# Mutating a nanobody against a mycobacterial killer suppression protein

A phenylalanine, set in a loop between an arginine and two glycines, was the most distinctive residue of the site examined here on the killer suppression protein from Mycobacterium.

Target sequence: MVGRDYLRGGSEQRGRFGGILIIVSFATPELRLLCEEPKVAKAKLGDDVARLLRARLADLRSADGLLDLPTGNPRIDGDSYLLDLGSSATMRWEPYGRSAKPAENGLLDWGRVNRVKLVQIDRNTR

Starting nanobody (VHH): EVQLVESGGGTVQPGGSLRLSCEVSGTISYLYRYGWDRQAPGKQRELVATIRLNGRTGYADSVKGRFAISRDKDKNTVYLEMNNLKPEDTAVYYCDVRFIASSSGRIHRSWGQGTQVTVSS

Here is the predicted structure of the unmutated complex.
């Protein structure tokens, strides 16, 4: 259970360097199953992408803030946060709840975003 | 382009204190984290202290209670107060920042050339 694990114990590690633990959610039951059930991920995404998905979810669970993820070429595209699953696929995450509240300039304050919802996994044509 | 200039290093005796400063200049997009790293000879570079835009701070266990990070928002300057210094604190100290470039959405990290801190018995 990816999203709920971040509420439990990560606070102690996050406090070391001031980041905020990431709380994940999923836009659809299908996306949740992909993230929670390795066999479903393998069947739908193939072995390599499924392995990278698990690795990126582990990174999100342990990271000291969304912008500090160590791998996956993290980047911002409009109101979305993108993480690559190798060259074959890209995860698209969107802020939710209080993290979706824009700053005074009408734009998201990405330094304060810690609640993100997986909205799709895009397959790259190769 | 972001430029970082560290200052305030020097040589002190064990138990002594130093205050490091880092002035951040240049074209700045969305700067979300200031920090100090250090690297002793023959050792890997390690994160020592951080401060974020909301004022939250974080420290490596080896310096907690002895070091304090702060910033002056008006001057784009970050400080590291180092107290009760020990020989194992000897290292080059680097200011680092992380930011998002508005044109690309890419996450960037920059740091300066460093300032030497030596704690000699």
């Amino acid at each position: 259970m990816v999203g709920r694990d971040y509420l439990r114990g990560g606070s102690e590690q996050r406090g070391r360097f001031g980041g905020i633990l990431i709380i994940v959610s999923f836009a659809t039951p299908e996306l949740r199953l992909l993230c929670e059930e390795p066999k479903v991920a393998k069947a739908k995404l193939g072995d390599d992408v499924a392995r990278l998905l698990r690795a990126r979810l582990a990174d999100l669970r342990s990271a000291d803030g969304l912008l500090d993820l160590p791998t996956g070429n993290p980047r911002i595209d409009g109101d979305s946060y993108l993480l690559d699953l190798g060259s074959s696929a890209t995860m698209r995450w969107e802020p939710y709840g209080r993290s979706a509240k824009p700053a005074e300039n009408g734009l998201l304050d990405w330094g304060r975003v810690n609640r993100v919802k997986l909205v799709q996994i895009d397959r790259n044509t190769r | 382009e972001v430029q970082l200039v560290e200052s305030g290093g020097g040589t002190v005796q064990p138990g002594g204190s130093l205050r490091l400063s880092c002035e951040v200049s240049g074209t700045i997009s969305y700067l979300y984290r200031y920090g100090w790293d250090r690297q002793a000879p023959g050792k890997q570079r390690e994160l020592v202290a951080t401060i974020r835009l909301n004022g939250r701070t974080g420290y490596a266990d080896s310096v907690k209670g002895r070091f304090a990070i702060s910033r002056d928002k008006d001057k784009n300057t970050v400080y590291l107060e180092m107290n009760n210094l020990k020989p194992e604190d000897t290292a080059v100290y680097y200011c680092d920042v992380r930011f998002i470039a508005s044109s690309s959405g890419r996450i960037h990290r920059s740091w300066g050339q460093g300032t030497q801190v030596t704690v000699s018995s």

Every structure and outcome below came from computational prediction rather than an assay. Each step mutated the parent sequence, meaning the best design up to that point. Residues were numbered sequentially along each chain, without an antibody numbering scheme.

## Step 1: Ile107Phe

With Ile107Phe swapped into CDR3, the nanobody ended up a weaker predicted binder. Neither version could be placed reliably on the target, so contacts offered no explanation. The starting sequence remained the parent.

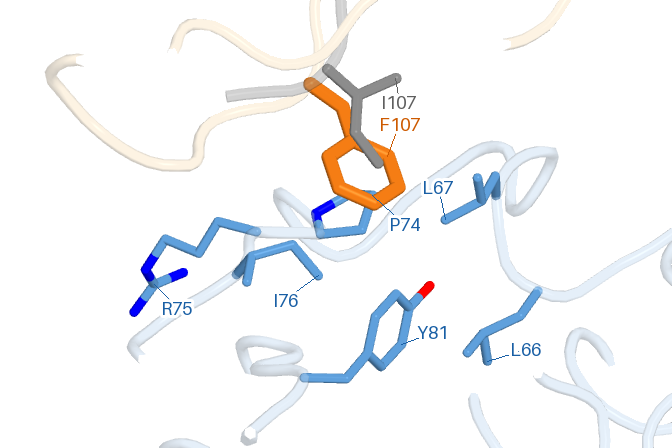
Ile107Phe, with the old side chain gray, the new one orange and target residues, including Leu67, Pro74 and Ile76, blue. Dashes in these pictures mark polar contacts in a single prediction; the text follows the consensus of the predictions, so the two can differ.

## Step 2: Asn54Asp

With Asn54Asp in CDR2, the nanobody was predicted to bind more tightly. A credible pose emerged in which Asp54 lay against target Arg112 and formed a salt bridge. A carboxylate complements arginine's positive charge as a neutral amide cannot, which probably helped settle the loop. The mutation was carried forward.

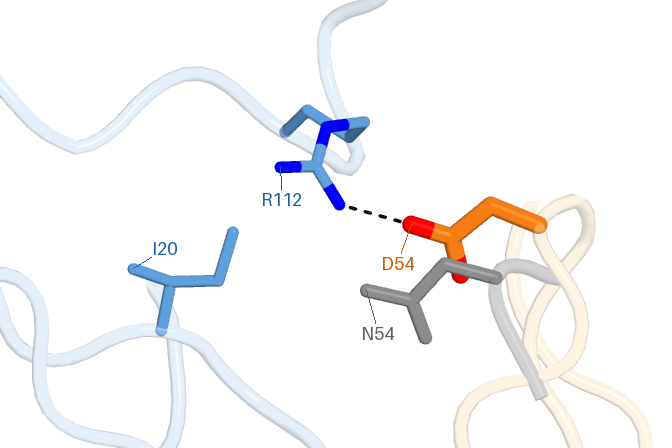
Asn54Asp beside target Ile20 and Arg112.

## Step 3: Arg52Lys + Gly58Ser

The Arg52Lys + Gly58Ser variant showed greatly reduced modelled binding. In CDR2, Arg52 had hydrogen-bonded to the backbone of target Phe17, rested on Gly18 and formed a salt bridge with Asp68, while Gly58 only grazed the Phe17 loop. The variant had no dependable pose. Lysine's shorter reach or crowding by serine could have been responsible, and both were discarded.

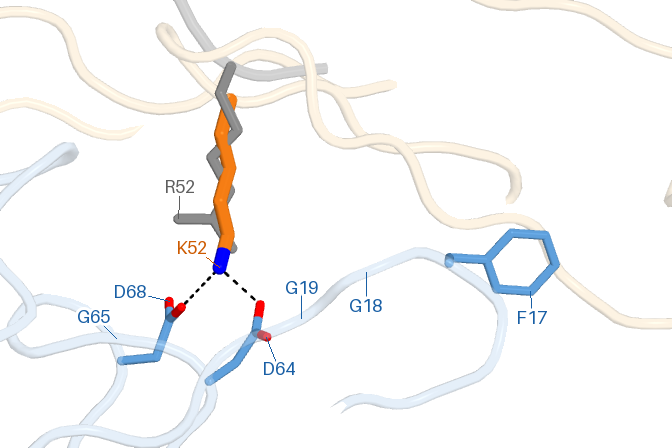
Arg52Lys near target Phe17, Gly18 and Asp68.

## Step 4: Ile107Tyr

Ile107Tyr, applied to the parent sequence, yielded a far looser predicted binder and was dropped. Ile107 had nestled against target Leu67 and Pro74, whereas the tyrosine variant could not be positioned with confidence. Together with step 1, this suggested that the nonpolar patch suited a branched aliphatic group better than a bulky ring.

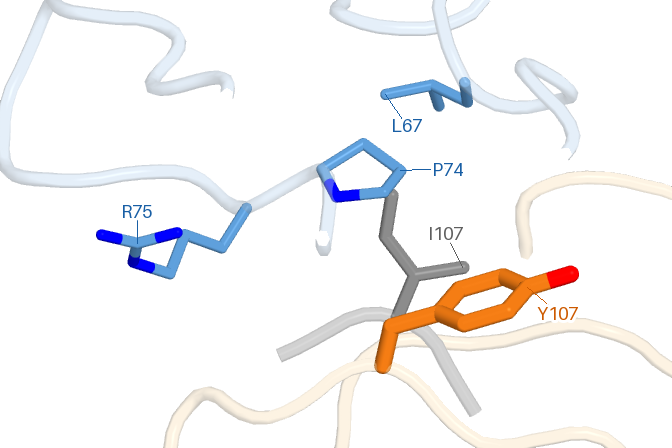
Ile107Tyr laid onto the earlier design's pose, with target Leu67, Pro74 and Arg75.

## Step 5: Thr50Lys + Tyr59Leu

Carrying Thr50Lys + Tyr59Leu, the nanobody was expected to bind much less readily. In CDR2, Thr50 had contacted target Phe17 and hydrogen-bonded to its backbone, while Tyr59 merely brushed target Arg16 and Phe17. The pose became uncertain. A long, charged lysine may have fitted threonine's place poorly, although the mutations were not separated. Neither was kept.

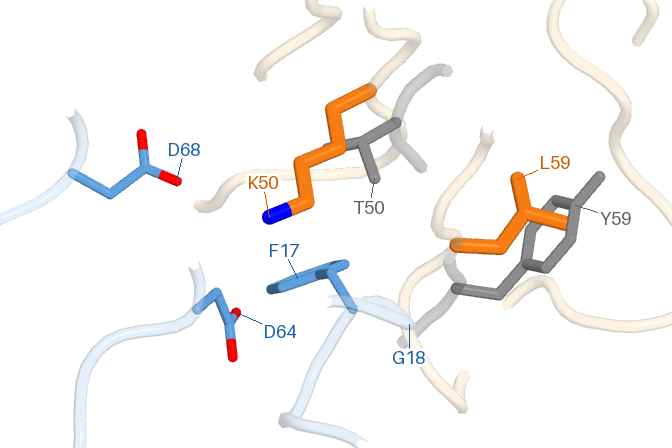
Thr50Lys + Tyr59Leu with target Phe17, Gly18, Asp64 and Asp68.

## Step 6: Arg52Tyr

Swapping in Arg52Tyr made a stronger predicted binder, which became the parent sequence. Tyr52 stayed on target Gly18 but gave up arginine's hydrogen bond and salt bridge. Glycine leaves its backbone exposed, and a flat ring may have covered that surface well.

Elsewhere, binder Tyr59 gained a main-chain hydrogen bond with target Arg16, and binder Ala60 met target Phe17. In CDR1, Tyr32 exchanged a hydrogen bond to target Asp68 for contact with Gly111, while Tyr30 lost its packing against target Trp110 and its bond to the Gly111 backbone. The benefit may therefore have involved this wider readjustment.

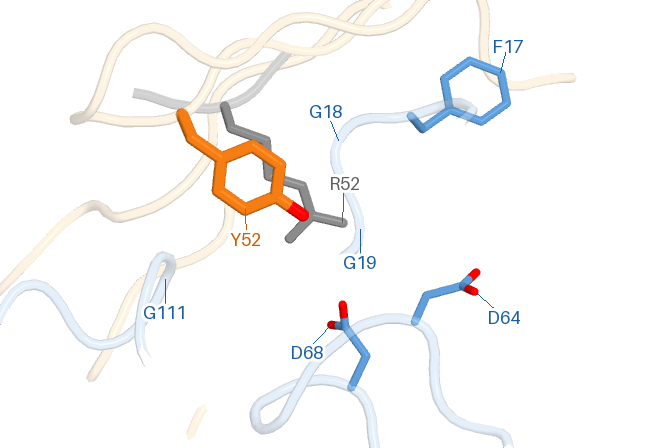
Arg52Tyr among target Phe17, Gly18, Asp68 and Gly111.

## Step 7: Thr50Val + Ile107Phe

With Thr50Val + Ile107Phe, the nanobody was modelled as binding far more loosely, and the pair was rejected. Val50 still touched target Phe17 but, lacking a hydroxyl, lost the hydrogen bond to its backbone. Phe107 retained target Leu67 and Pro74 and also reached Ile76 and Tyr81. Broader contact was thus no guarantee of improvement, and either the missing bond or the larger ring may have been costly.

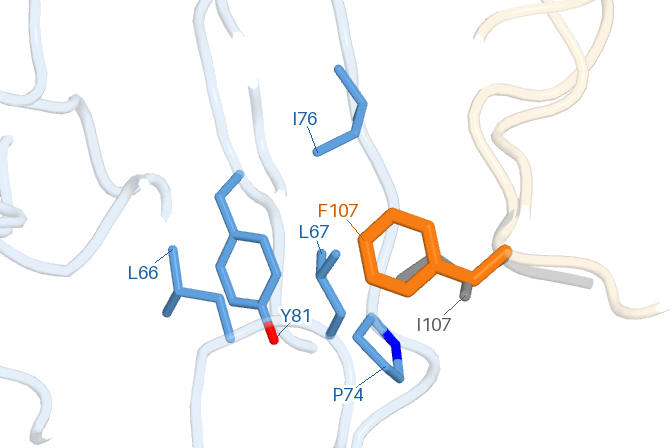
Ile107Phe with target Leu67, Pro74, Ile76 and Tyr81.

## Step 8: Tyr30Arg + Gly105Trp

The Tyr30Arg + Gly105Trp variant showed sharply reduced predicted binding and was set aside. Tyr30 in CDR1 had hydrogen-bonded to target Asp109 and the Trp110 backbone, and Gly105 in CDR3 had paired backbone to backbone with target Ile76. No reliable pose remained. Tryptophan may have obstructed that close approach, but this step alone could not assign the loss.

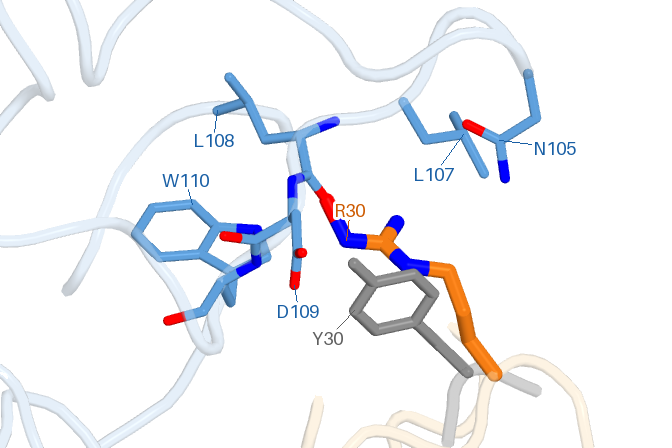
Tyr30Arg near target Leu108, Asp109 and Trp110.

## Step 9: Gly105Glu

Gly105Glu yielded a much looser computed binder, so glycine stayed. The backbone bond to target Ile76 survived. Binder Arg33 gained a salt bridge to target Asp68 and binder Arg98 a bond to the target Leu67 backbone, while binder Tyr32 left target Gly111. These contacts did not explain so large a loss. CDR3 may have needed glycine's small size or conformational freedom.

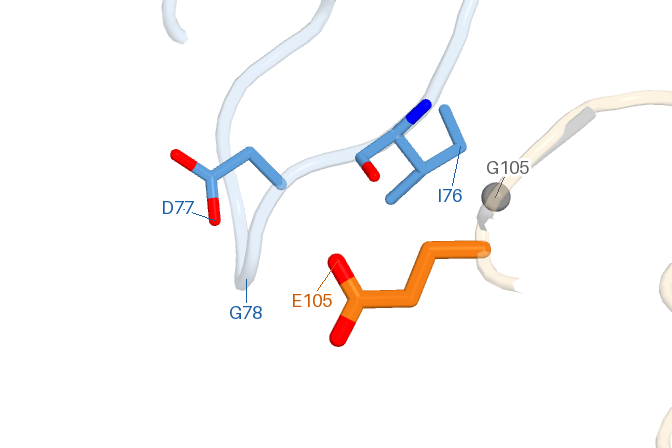
Gly105Glu beside target Ile76, Asp77 and Gly78.

## Step 10: Tyr52Thr + Asp54Asn

Bearing Tyr52Thr + Asp54Asn, the nanobody was predicted to bind far less readily. Tyr52 had covered target Gly18, and Asp54 had leaned on target Arg112 despite the nearby negative charge of target Asp109. Removing both ring and carboxylate left no trustworthy pose, consistent with their separate benefits in steps 2 and 6. The parent sequence was retained.

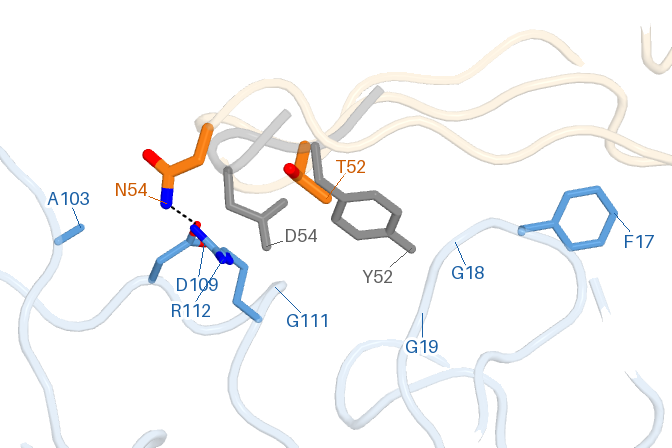
Tyr52Thr + Asp54Asn with target Gly18, Asp109 and Arg112.

## Step 11: Tyr30Arg

With Tyr30Arg swapped in alone, predicted binding ended up about the same as the parent's. Tyrosine's bonds to target Asp109 and Trp110 gave way to a glancing contact with Ile76, and binder Arg56 settled against the like-charged target Arg14. Those bonds appeared dispensable, pointing to Gly105Trp as the likelier liability in step 8. The mutation was not adopted here.

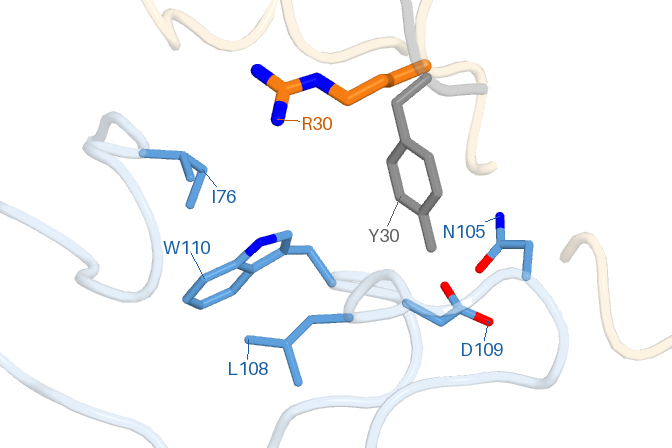
Tyr30Arg with target Ile76, Asp109 and Trp110.

## Step 12: Asp54Tyr + Gly105Ala

With Asp54Tyr + Gly105Ala, the nanobody was expected to bind much more loosely. Asp54 had contacted target Arg112 and Gly105 had bonded to target Ile76, but the variant found no convincing placement. Either the lost charge or the methyl group added to CDR3 could have mattered. Both mutations were discarded.

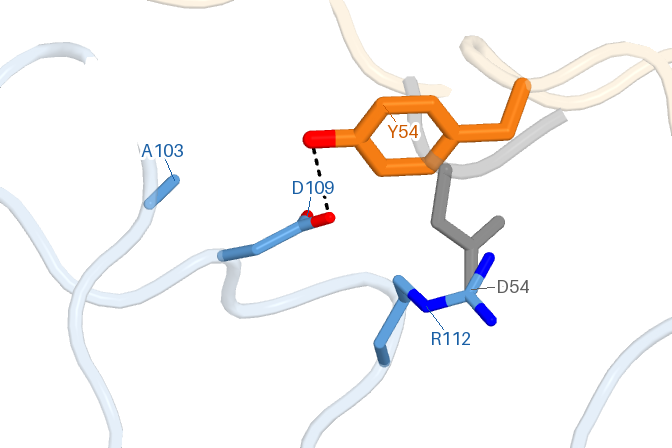
Asp54Tyr near target Ala103, Asp109 and Arg112.

## Step 13: Tyr30Arg + Tyr32Leu

The Tyr30Arg + Tyr32Leu variant showed improved predicted binding and became the parent sequence. Position 30 now bonded to the backbone of target Leu108 instead of to Asp109 and Trp110. Leu32 kept contact with target Leu67 and traded Gly111 for Trp110. Because Tyr30Arg alone had been neutral, leucine probably supplied the gain, perhaps with Arg30's help, by fitting against two hydrophobic side chains.

Binder Arg33 also gained a salt bridge with target Asp68, and binder Tyr52 reached target Gly19. Meanwhile, binder Arg56 approached the positive target Arg14, and binder Ile100 and Ile107 parted from target Trp110 and Pro74, respectively.

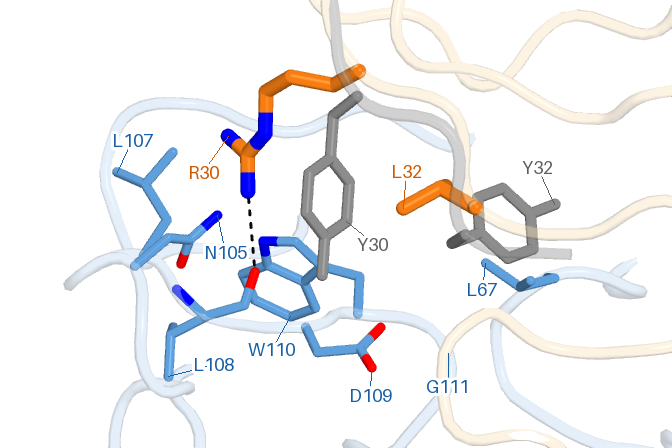
Tyr30Arg + Tyr32Leu among target Leu67, Leu108, Trp110 and Gly111.

## Step 14: Arg56Asn + Gly58Gln

Arg56Asn + Gly58Gln, applied to CDR2, yielded a looser modelled binder and was dropped. Arg56 had lain along target Arg14 and Ile20 and bonded to the backbones of Gly18 and Gly111, whereas Asn56 touched only target Arg112. Gln58 pressed on target Phe17, which glycine had only skimmed.

The pose shifted: binder Thr50 lost its bond to target Phe17, and binder Tyr52 moved from target Gly18 and Gly19 to Arg112. Asparagine was probably too short to bridge two loops, though glutamine's bulk could also have displaced CDR2.

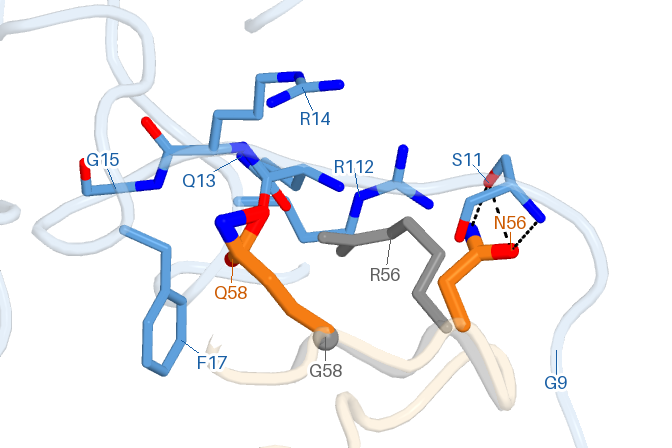
Arg56Asn + Gly58Gln, with the old binder laid onto the new pose, near target Arg14, Phe17 and Arg112.

## Step 15: Arg98Ile + Arg109Lys

Given Arg98Ile + Arg109Lys in CDR3, the nanobody was predicted to bind more readily, and both were kept. Arg98 had formed a salt bridge with target Asp68 and bonded to the Leu67 backbone. Ile98 instead packed against that leucine, and binder Ile107 regained target Pro74. Binder position 109 made no consistent contact before or after, so hydrophobic packing by Ile98 was the likelier cause, although it was not isolated.

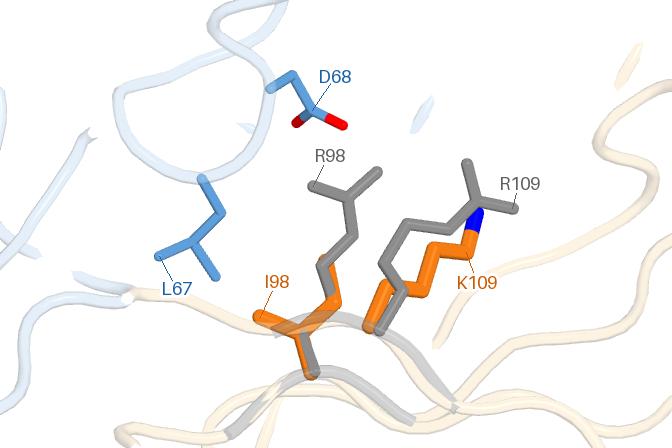
Arg98Ile + Arg109Lys with target Leu67 and Asp68.

## Step 16: Leu32Asp

Swapping in Leu32Asp left a far weaker predicted binder, and leucine was retained. Its contacts with target Leu67 and Trp110 gave way to an unresolved pose. Burying a carboxylate against nonpolar groups strips away its water without supplying a partner, which plausibly explained the loss.

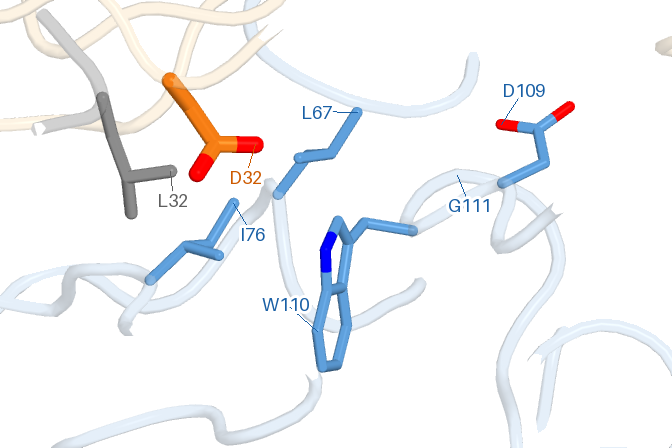
Leu32Asp near target Leu67, Asp109 and Trp110.

## Step 17: Leu32Tyr + Arg33Asn

With Leu32Tyr + Arg33Asn in CDR1, computed binding was much looser, and the pair was rejected. The nanobody adopted a different pose. Tyr32 lay on target Arg75 and Ile76, bonding to the latter's backbone, instead of on Leu67 and Trp110. Asn33 scarcely reached target Leu108, and the salt bridge to target Asp68 was gone. Losing either anchor could have prompted the move.

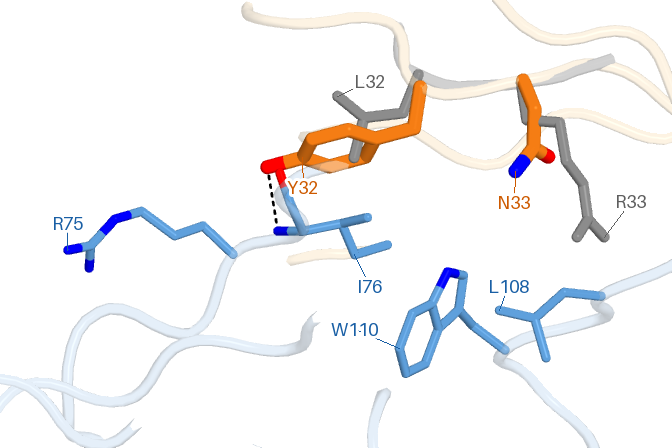
Leu32Tyr + Arg33Asn, with the old binder laid onto the new pose, near target Arg75, Ile76, Leu108 and Trp110.

## The resulting design and the target's preferences

The best design came from step 15 and carried Tyr30Arg + Tyr32Leu + Arg52Tyr + Asn54Asp + Arg98Ile + Arg109Lys. It had a confidently modelled interface and was predicted to bind far better than the starting nanobody.

Final sequence: EVQLVESGGGTVQPGGSLRLSCEVSGTISRLLRYGWDRQAPGKQRELVATIYLDGRTGYADSVKGRFAISRDKDKNTVYLEMNNLKPEDTAVYYCDVIFIASSSGRIHKSWGQGTQVTVSS

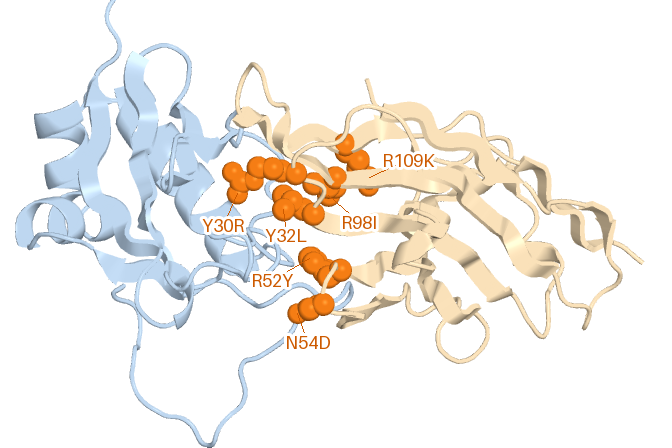
The final complex, with the target pale blue, the binder pale orange and side chains that differ from the start as orange spheres.

Around target Leu67, Pro74 and Trp110, the predictions favored aliphatic side chains, supplied by binder Leu32, Ile98 and Ile107. Along the target's Phe17 loop, they favored a binder with a small hydroxyl-bearing residue at 50, an aromatic ring at 52, a long hydrogen-bond donor at 56 and glycine at 58, although only position 52 was varied alone. Binder Asp54 and Arg33 offered complementary charges to target Arg112 and Asp68, and binder Gly105 paired with the target Ile76 backbone. Binder position 30 accepted either tyrosine or arginine.

The predictions argued against giving the binder an aromatic ring at 107, any replacement for Gly105, an acid at 32, or combinations that removed Arg33, Thr50, Asp54 or Arg56. They did not require keeping every salt bridge, since two improvements came with an arginine giving way to an uncharged side chain that packed against the target.